User: How can an antibody grip a site that mixes greasy side chains, acidic groups and exposed backbone? The target is the archaeal small ribosomal subunit protein eS6.

Target sequence: MAEVKLVLGSKTGKSYQAVSNLDSFLNKKIGDKLTNLEGFSGYEFEIKGGSDTSGFPMRRDIEGPGRRKPLLTSGAGVKIENRGEKRRKTIRGNTISLDTAQINLKVLTEGKKSLEEMFGKKEAVPAQVKE

Starting antibody Fv: VH: QVQLVQSGAEVKKPGASVKVSCKASGYIFNFYYIHWVRQAPGQGLEWMGRIYAGDGAAKYAPRLQDRVTMTRDTSTSTVYMELSSLRSEDTAVYYCARYSGSPARTFAYWGQGTTVTVSS VL: DVVMTQSPLSLPVTLGQPASISCKSSQSLQYSKGLIFLNWFQQRPGQSPRRLIYEGSKRDSGVPDRFSGSGSGTDFTLKISRVEAEDVGVYYCMQNYHDPPTFGQGTRLEIK

A model of the two together, with the target as the first chain:
Amino acid sequence: MAEVKLVLGSKTGKSYQAVSNLDSFLNKKIGDKLTNLEGFSGYEFEIKGGSDTSGFPMRRDIEGPGRRKPLLTSGAGVKIENRGEKRRKTIRGNTISLDTAQINLKVLTEGKKSLEEMFGKKEAVPAQVKE
Amino acid sequence: QVQLVQSGAEVKKPGASVKVSCKASGYIFNFYYIHWVRQAPGQGLEWMGRIYAGDGAAKYAPRLQDRVTMTRDTSTSTVYMELSSLRSEDTAVYYCARYSGSPARTFAYWGQGTTVTVSS
Amino acid sequence: DVVMTQSPLSLPVTLGQPASISCKSSQSLQYSKGLIFLNWFQQRPGQSPRRLIYEGSKRDSGVPDRFSGSGSGTDFTLKISRVEAEDVGVYYCMQNYHDPPTFGQGTRLEIK
Repeated sequence: MAEVKLVLGSKTGKSYQAVSNLDSFLNKKIGDKLTNLEGFSGYEFEIKGGSDTSGFPMRRDIEGPGRRKPLLTSGAGVKIENRGEKRRKTIRGNTISLDTAQINLKVLTEGKKSLEEMFGKKEAVPAQVKE
Repeated sequence: QVQLVQSGAEVKKPGASVKVSCKASGYIFNFYYIHWVRQAPGQGLEWMGRIYAGDGAAKYAPRLQDRVTMTRDTSTSTVYMELSSLRSEDTAVYYCARYSGSPARTFAYWGQGTTVTVSS
Repeated sequence: DVVMTQSPLSLPVTLGQPASISCKSSQSLQYSKGLIFLNWFQQRPGQSPRRLIYEGSKRDSGVPDRFSGSGSGTDFTLKISRVEAEDVGVYYCMQNYHDPPTFGQGTRLEIK
């Protein structure tokens, strides 16, 4: 089993961290919906983003599972300091593969238990905050 | 630091059941799988199954699925593996284990092992 | 299930000499050129397994650089450049690409 980290955005705007089986996500893209995720019976999610094993962010507008170095002006992984500036940045395409290390999901439909009930009220700490 | 601490050795008769515990600490228990791997004397390692601590969803090795049950108690951060209808072939050291996550994404943390002896 | 076959099963080695362990899988463990779901574990006498190598060739933290992994597809090798006394134990290859995860039979390394 290839493991992947999930960042789950609840309907209330809270964020939860979990791990999951990466096989459930293979070849899905940013924007796709997902059901029948192990451990989340009855849930429906939307894939909002992610990153690969080296930390390169996925972008919705870049097709495929591979890394690319496009010339970019904005968005994930790009910081522009001057108007009109473009930067070549390594990014990951929009398609989930076994290279994917993190997937960002938004809850569309809850199952029998809410994320809060499953993870406890105090456990809604996003990955970016754990430092 | 991540720690997995298992219950003590057990001696059982054929046909009985055994329930081994694995108490986790050093991380947020609900967000990870715990796997069980056993090792018969002088033999290699055999994967038995895994449980997702958040909701208790489990997957078992096909050869054991009708005899093994994995559960957890989130209030004590403890996973349980129960093996029923014990046979002498079930004599083994039983380990719980967890993945490290990225980049390695495979077993990094192991319990100390629990010896289960099945004898008449 | 993916069958993992190790050879040799018993490996007596003179202290300071190299050792080499082969692992073959019944199915490919390679997803891409740089991503291989083959792992090596060391089990010292009386201890739990310890991860040595992940992704076919990457050393885990704290693993001496005398340990190296190589191979692709279905054929993999663990090498110890100079065997030391603390290297005594059983070595397992393990795949986690296909469910269920499966281990090789183990290779028992001993000092002659």

Model: It has to cover the nonpolar surfaces while giving nearby polar groups suitable partners. All structures and outcomes discussed here are computed, not measured. Numbering runs sequentially along each chain, without an antibody scheme.

User: What does swapping light-chain asparagine 96 to glutamate do in CDR-L3?

Model: The variant ranks far lower than the starting design. Asn96 makes a backbone-to-backbone hydrogen bond with target Met1, and with glutamate no reliable complex is predicted. Glutamate has the same backbone groups, so its longer, charged side chain is the likely problem.

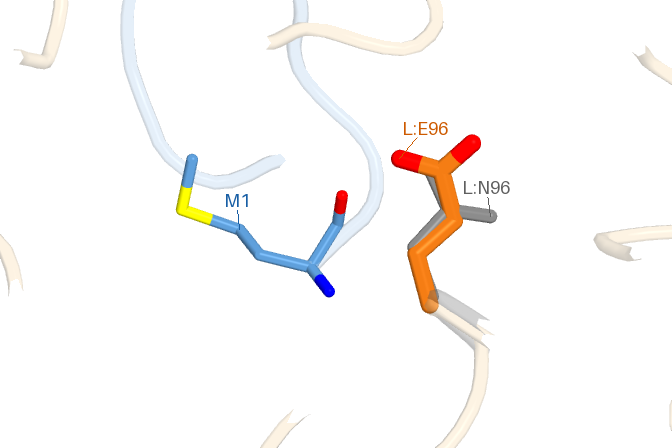
Light-chain asparagine 96 to glutamate, overlaid on the earlier pose, with the old side chain gray, the new one orange and target Met1 blue. Dashes in these pictures mark polar contacts in a single prediction; the discussion ignores those that don't recur across predictions.

User: And heavy-chain arginine 50 to glutamate, in CDR-H2?

Model: That also ranks far lower. Arg50 rests against target Met1, whereas the variant has no dependable placement. Reversing the charge may be costly at a site that includes acidic residues such as target Glu38.

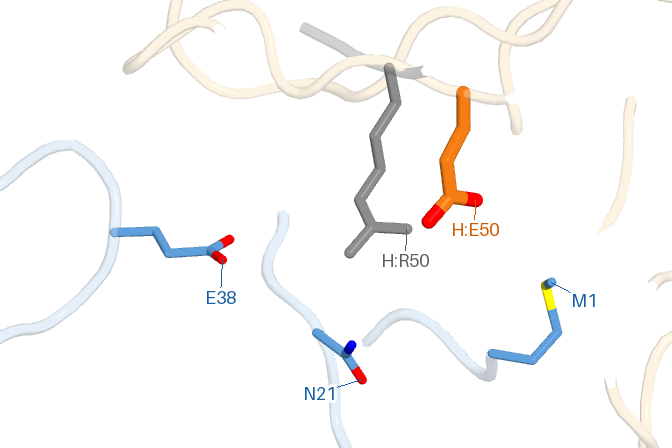
Heavy-chain arginine 50 to glutamate, with target Met1, Asn21 and Glu38.

User: What about heavy-chain tyrosine 99 to serine, in CDR-H3?

Model: It ranks much lower. Tyr99 hydrogen-bonds to the backbone of target Met1 and lies against Glu3. Serine bonds to Glu3 instead, and the pose shifts: the heavy-chain Gly101 backbone also bonds to Glu3, and heavy-chain Pro103 meets target Thr53 and Ala101. These gains apparently cannot replace the ring and its reach to Met1.

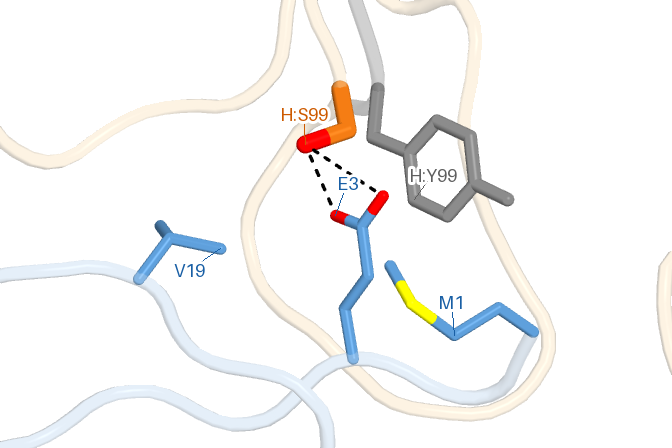
Heavy-chain tyrosine 99 to serine, with target Met1, Glu3 and Val19.

User: How does heavy-chain tyrosine 99 to arginine fare?

Model: It falls far lower too. Tyrosine's contacts with target Met1 and Glu3 give way to an uncertain pose. Both serine and arginine can donate hydrogen bonds, which suggests that holding the donor on a rigid ring matters.

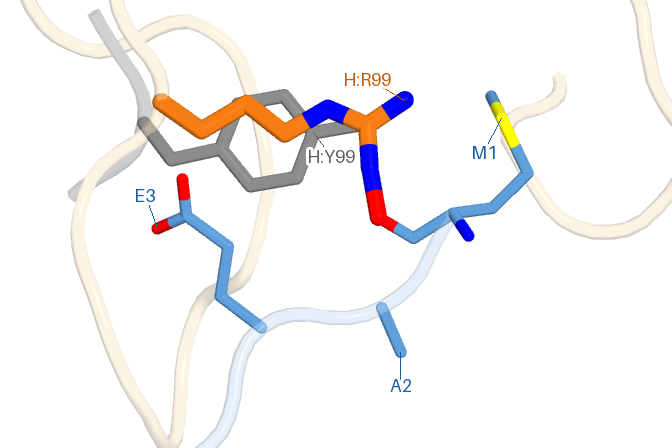
Heavy-chain tyrosine 99 to arginine, with target Met1, Ala2 and Glu3.

User: In CDR-H1, what comes of heavy-chain tyrosine 33 to glutamate?

Model: The ranking is far lower. Tyr33 touches target Met1, Val19 and Ser20 and hydrogen-bonds to Glu38, while the variant cannot be placed with confidence. Glutamate removes the ring and may repel Glu38.

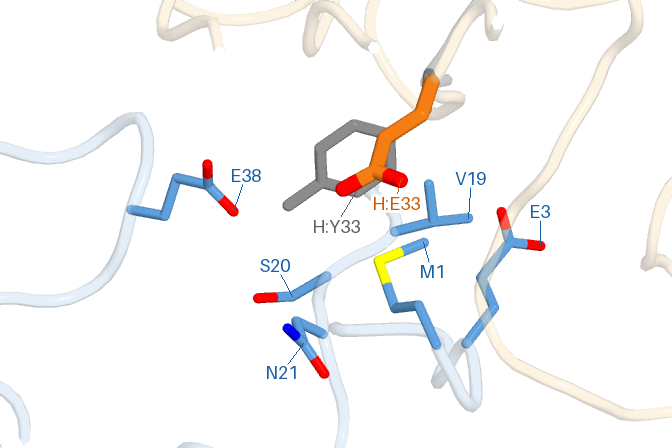
Heavy-chain tyrosine 33 to glutamate, overlaid on the earlier pose, with target Met1, Val19, Ser20 and Glu38.

User: And heavy-chain serine 102 to isoleucine, in CDR-H3?

Model: This variant ranks higher and becomes the best design so far, so Ile102 carries forward. Serine only grazes target Thr53 and Ala101, while isoleucine sits against Ala101. Its branched hydrocarbon probably covers alanine's methyl group better than a small polar side chain can.

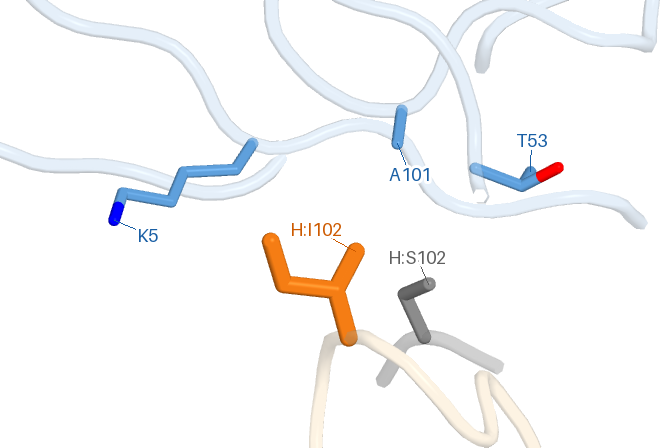
Heavy-chain serine 102 to isoleucine, with target Lys5, Thr53 and Ala101.

User: Next door, what does heavy-chain glycine 101 to proline do?

Model: The ranking is about level, so glycine stays. Gly101 brushes target Glu3, and proline makes no consistent target contact. Heavy-chain Ile102 gains contact with target Val4, without an evident net benefit.

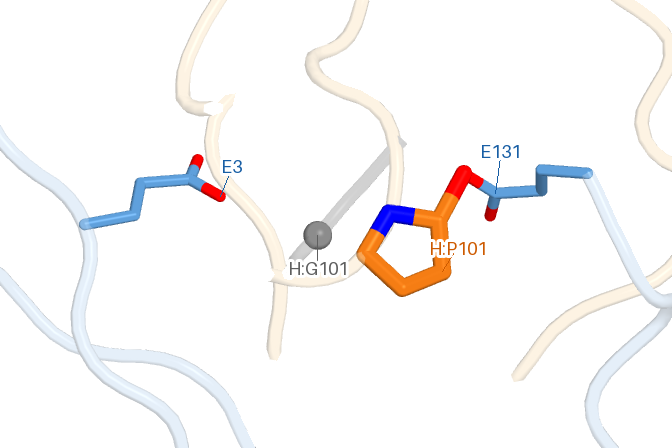
Heavy-chain glycine 101 to proline, with target Glu3 and Glu131.

User: What about light-chain tyrosine 31 to leucine, in CDR-L1?

Model: It ranks far lower than the best design so far. Tyr31 lies against target Leu98 and Asp99, and leucine leaves the pose unresolved. A purely nonpolar side chain may be a poor match for this partly greasy, partly acidic patch.

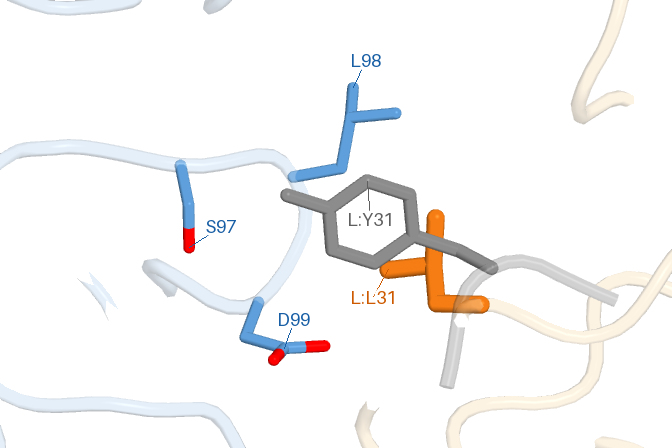
Light-chain tyrosine 31 to leucine, with target Ser97, Leu98 and Asp99.

User: How does heavy-chain tyrosine 33 to tryptophan compare?

Model: Tryptophan ranks much lower. In the best design so far, Tyr33 contacts target Met1 and Ser20, but the variant has no trustworthy pose. Being aromatic seems insufficient, perhaps because the larger ring does not fit.

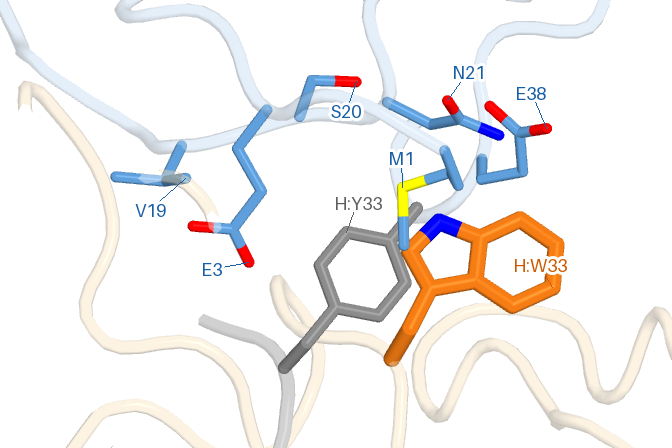
Heavy-chain tyrosine 33 to tryptophan, with target Met1, Val19, Ser20 and Glu38.

User: And heavy-chain tyrosine 33 to valine?

Model: This swap ranks far lower as well. No reliable arrangement replaces tyrosine's packing against target Met1 and Ser20. Valine is hydrophobic but probably too short to span that surface.

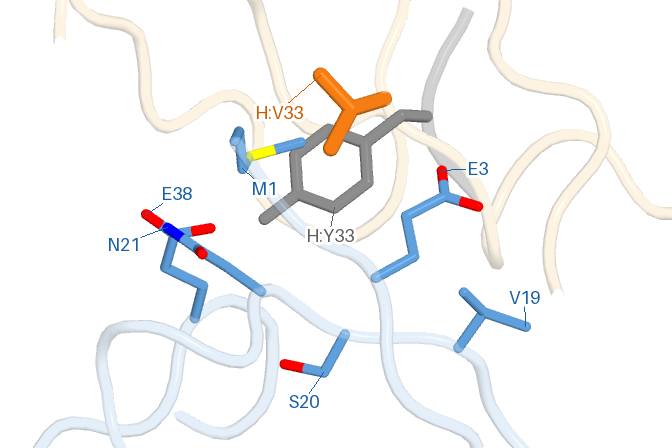
Heavy-chain tyrosine 33 to valine, with target Met1, Val19, Ser20 and Glu38.

User: What happens with heavy-chain tyrosine 33 to alanine?

Model: Again the variant ranks far lower. The ring that meets target Met1 and Ser20 is gone, and the pose is uncertain. With acidic, larger and smaller replacements all disfavored, the position appears to need tyrosine's particular shape, and possibly its hydroxyl.

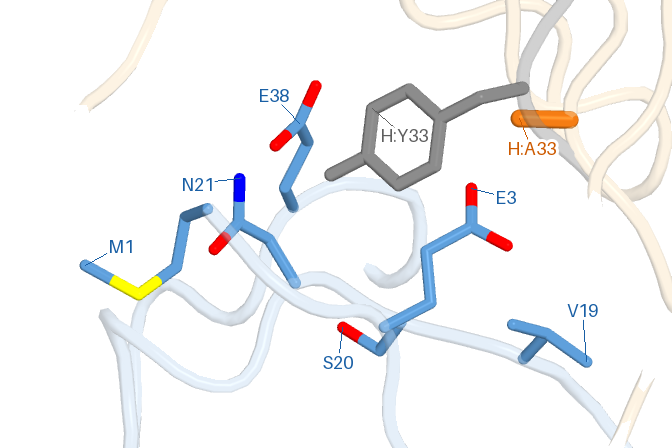
Heavy-chain tyrosine 33 to alanine, with target Met1, Val19, Ser20 and Glu38.

User: In CDR-H2, what does heavy-chain aspartate 55 to histidine do?

Model: It ranks higher, and His55 joins Ile102 in the best design so far. Aspartate touches target Gly39 and hydrogen-bonds to its backbone. Histidine bonds to the Glu38 backbone instead and spreads across Glu38, Gly39 and Phe40. A broader surface and the loss of a negative charge near Glu38 may both help.

Contacts change elsewhere too. Heavy-chain framework residues Gln3 and Ser25 meet Gln128 and Val125, respectively, in the target's tail. Heavy-chain Phe31 loses its contacts with target Ala18 and Phe40 and its backbone bond to Val19, so the effect may not be purely local.

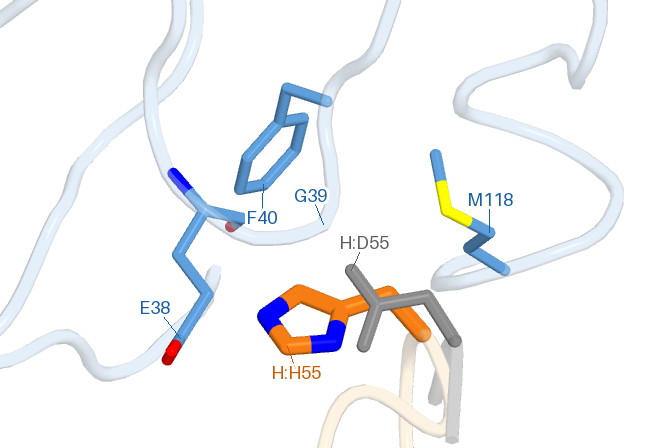
Heavy-chain aspartate 55 to histidine, with the earlier binder overlaid on the new pose beside target Glu38, Gly39, Phe40 and Met118.

User: What about heavy-chain arginine 50 to methionine?

Model: That ranks far lower. Methionine touches target Met1 as arginine does, but those framework contacts with the tail disappear. Light-chain Asp99 also comes close to the like-charged target Asp23, while heavy-chain Phe31 gains target Gln17. Taken with the glutamate variant, this suggests arginine's positive charge contributes beyond its packing.

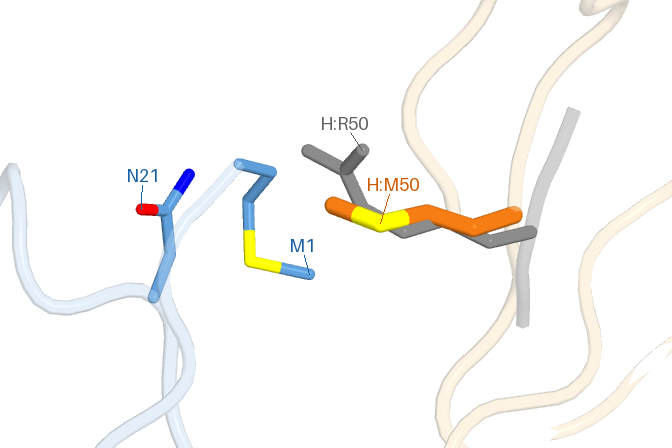
Heavy-chain arginine 50 to methionine, with target Met1 and Asn21.

User: And heavy-chain histidine 55 to serine?

Model: Serine ranks lower, so histidine stays. Packing across target Glu38, Gly39 and Phe40 shrinks to Gly39, with hydrogen bonds now going to Gly39 and Lys113. Heavy-chain Phe31 regains contacts along target Gln17 to Val19, but heavy-chain Tyr33 loses target Val19 and heavy-chain Ala57 loses target Glu38. Like aspartate, serine seems too small to cover this loop.

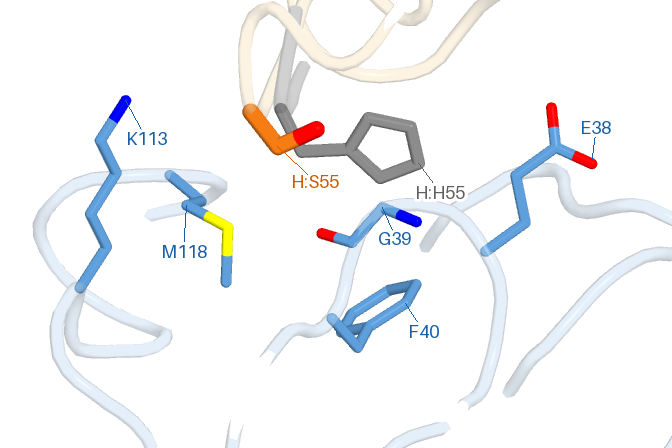
Heavy-chain histidine 55 to serine, with target Glu38, Gly39, Phe40 and Lys113.

User: How does light-chain tyrosine 31 to lysine fare?

Model: It ranks lower. Lysine keeps tyrosine's contact with target Leu98, and heavy-chain Phe31 gains target Gln17, but heavy-chain Gln3 and Ser25 let go of the tail. Unlike leucine, lysine pairs hydrocarbon with a polar tip, which may make it a partial substitute for tyrosine.

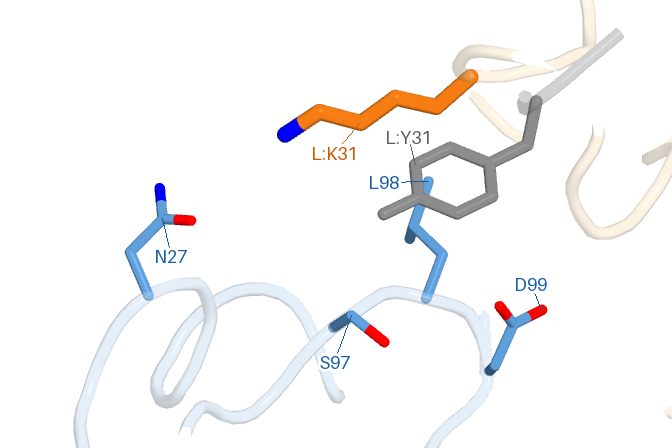
Light-chain tyrosine 31 to lysine, with target Asn27, Ser97, Leu98 and Asp99.

User: What does light-chain asparagine 96 to tyrosine do?

Model: The variant ranks far lower. The backbone bond to target Met1 survives and heavy-chain Phe31 gains target Val19, while heavy-chain Gln3 and Ser25 lose the tail. The local contact does not explain the drop, though both tyrosine and glutamate may be too large here.

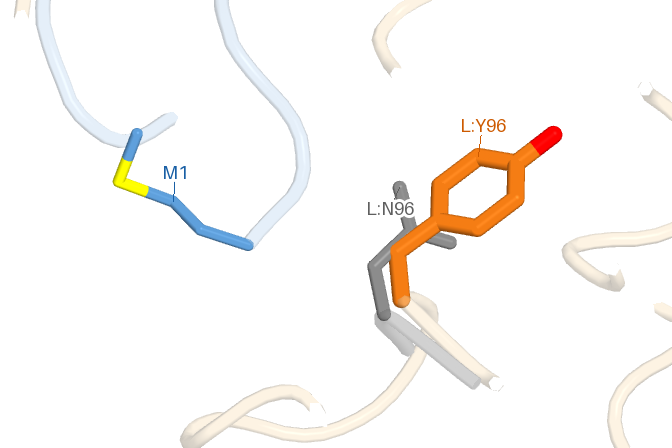
Light-chain asparagine 96 to tyrosine, with target Met1.

User: Which design is best overall?

Model: The one combining heavy-chain serine 102 to isoleucine with heavy-chain aspartate 55 to histidine. It ranks far higher than the start, and its interface is predicted with confidence.

Final design: VH: QVQLVQSGAEVKKPGASVKVSCKASGYIFNFYYIHWVRQAPGQGLEWMGRIYAGHGAAKYAPRLQDRVTMTRDTSTSTVYMELSSLRSEDTAVYYCARYSGIPARTFAYWGQGTTVTVSS VL: DVVMTQSPLSLPVTLGQPASISCKSSQSLQYSKGLIFLNWFQQRPGQSPRRLIYEGSKRDSGVPDRFSGSGSGTDFTLKISRVEAEDVGVYYCMQNYHDPPTFGQGTRLEIK

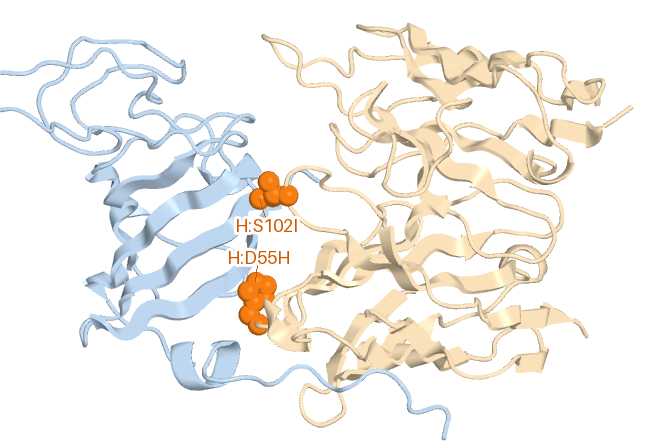
The whole final complex, with the target pale blue, the binder pale orange and the side chains that differ from the start as orange spheres.

User: So what does this target want from a binder?

Model: The predictions favor a close fit around target Met1. That means tyrosines at heavy-chain 33 and 99, a positive arginine at heavy-chain 50, and a compact asparagine at light-chain 96. They also favor tyrosine at light-chain 31 against target Leu98, a branched hydrophobic side chain at heavy-chain 102 against target Val4 and Ala101, and a hydrogen-bonding histidine ring at heavy-chain 55 over target Glu38 to Phe40.

Heavy-chain Tyr52 and Arg105 add modelled hydrogen bonds to the target backbone, although no variant tests them. The predictions disfavor adding glutamate around Met1, replacing the tested tyrosines, enlarging light-chain 96 or shrinking heavy-chain 55, even when the new residue keeps a contact of the old one.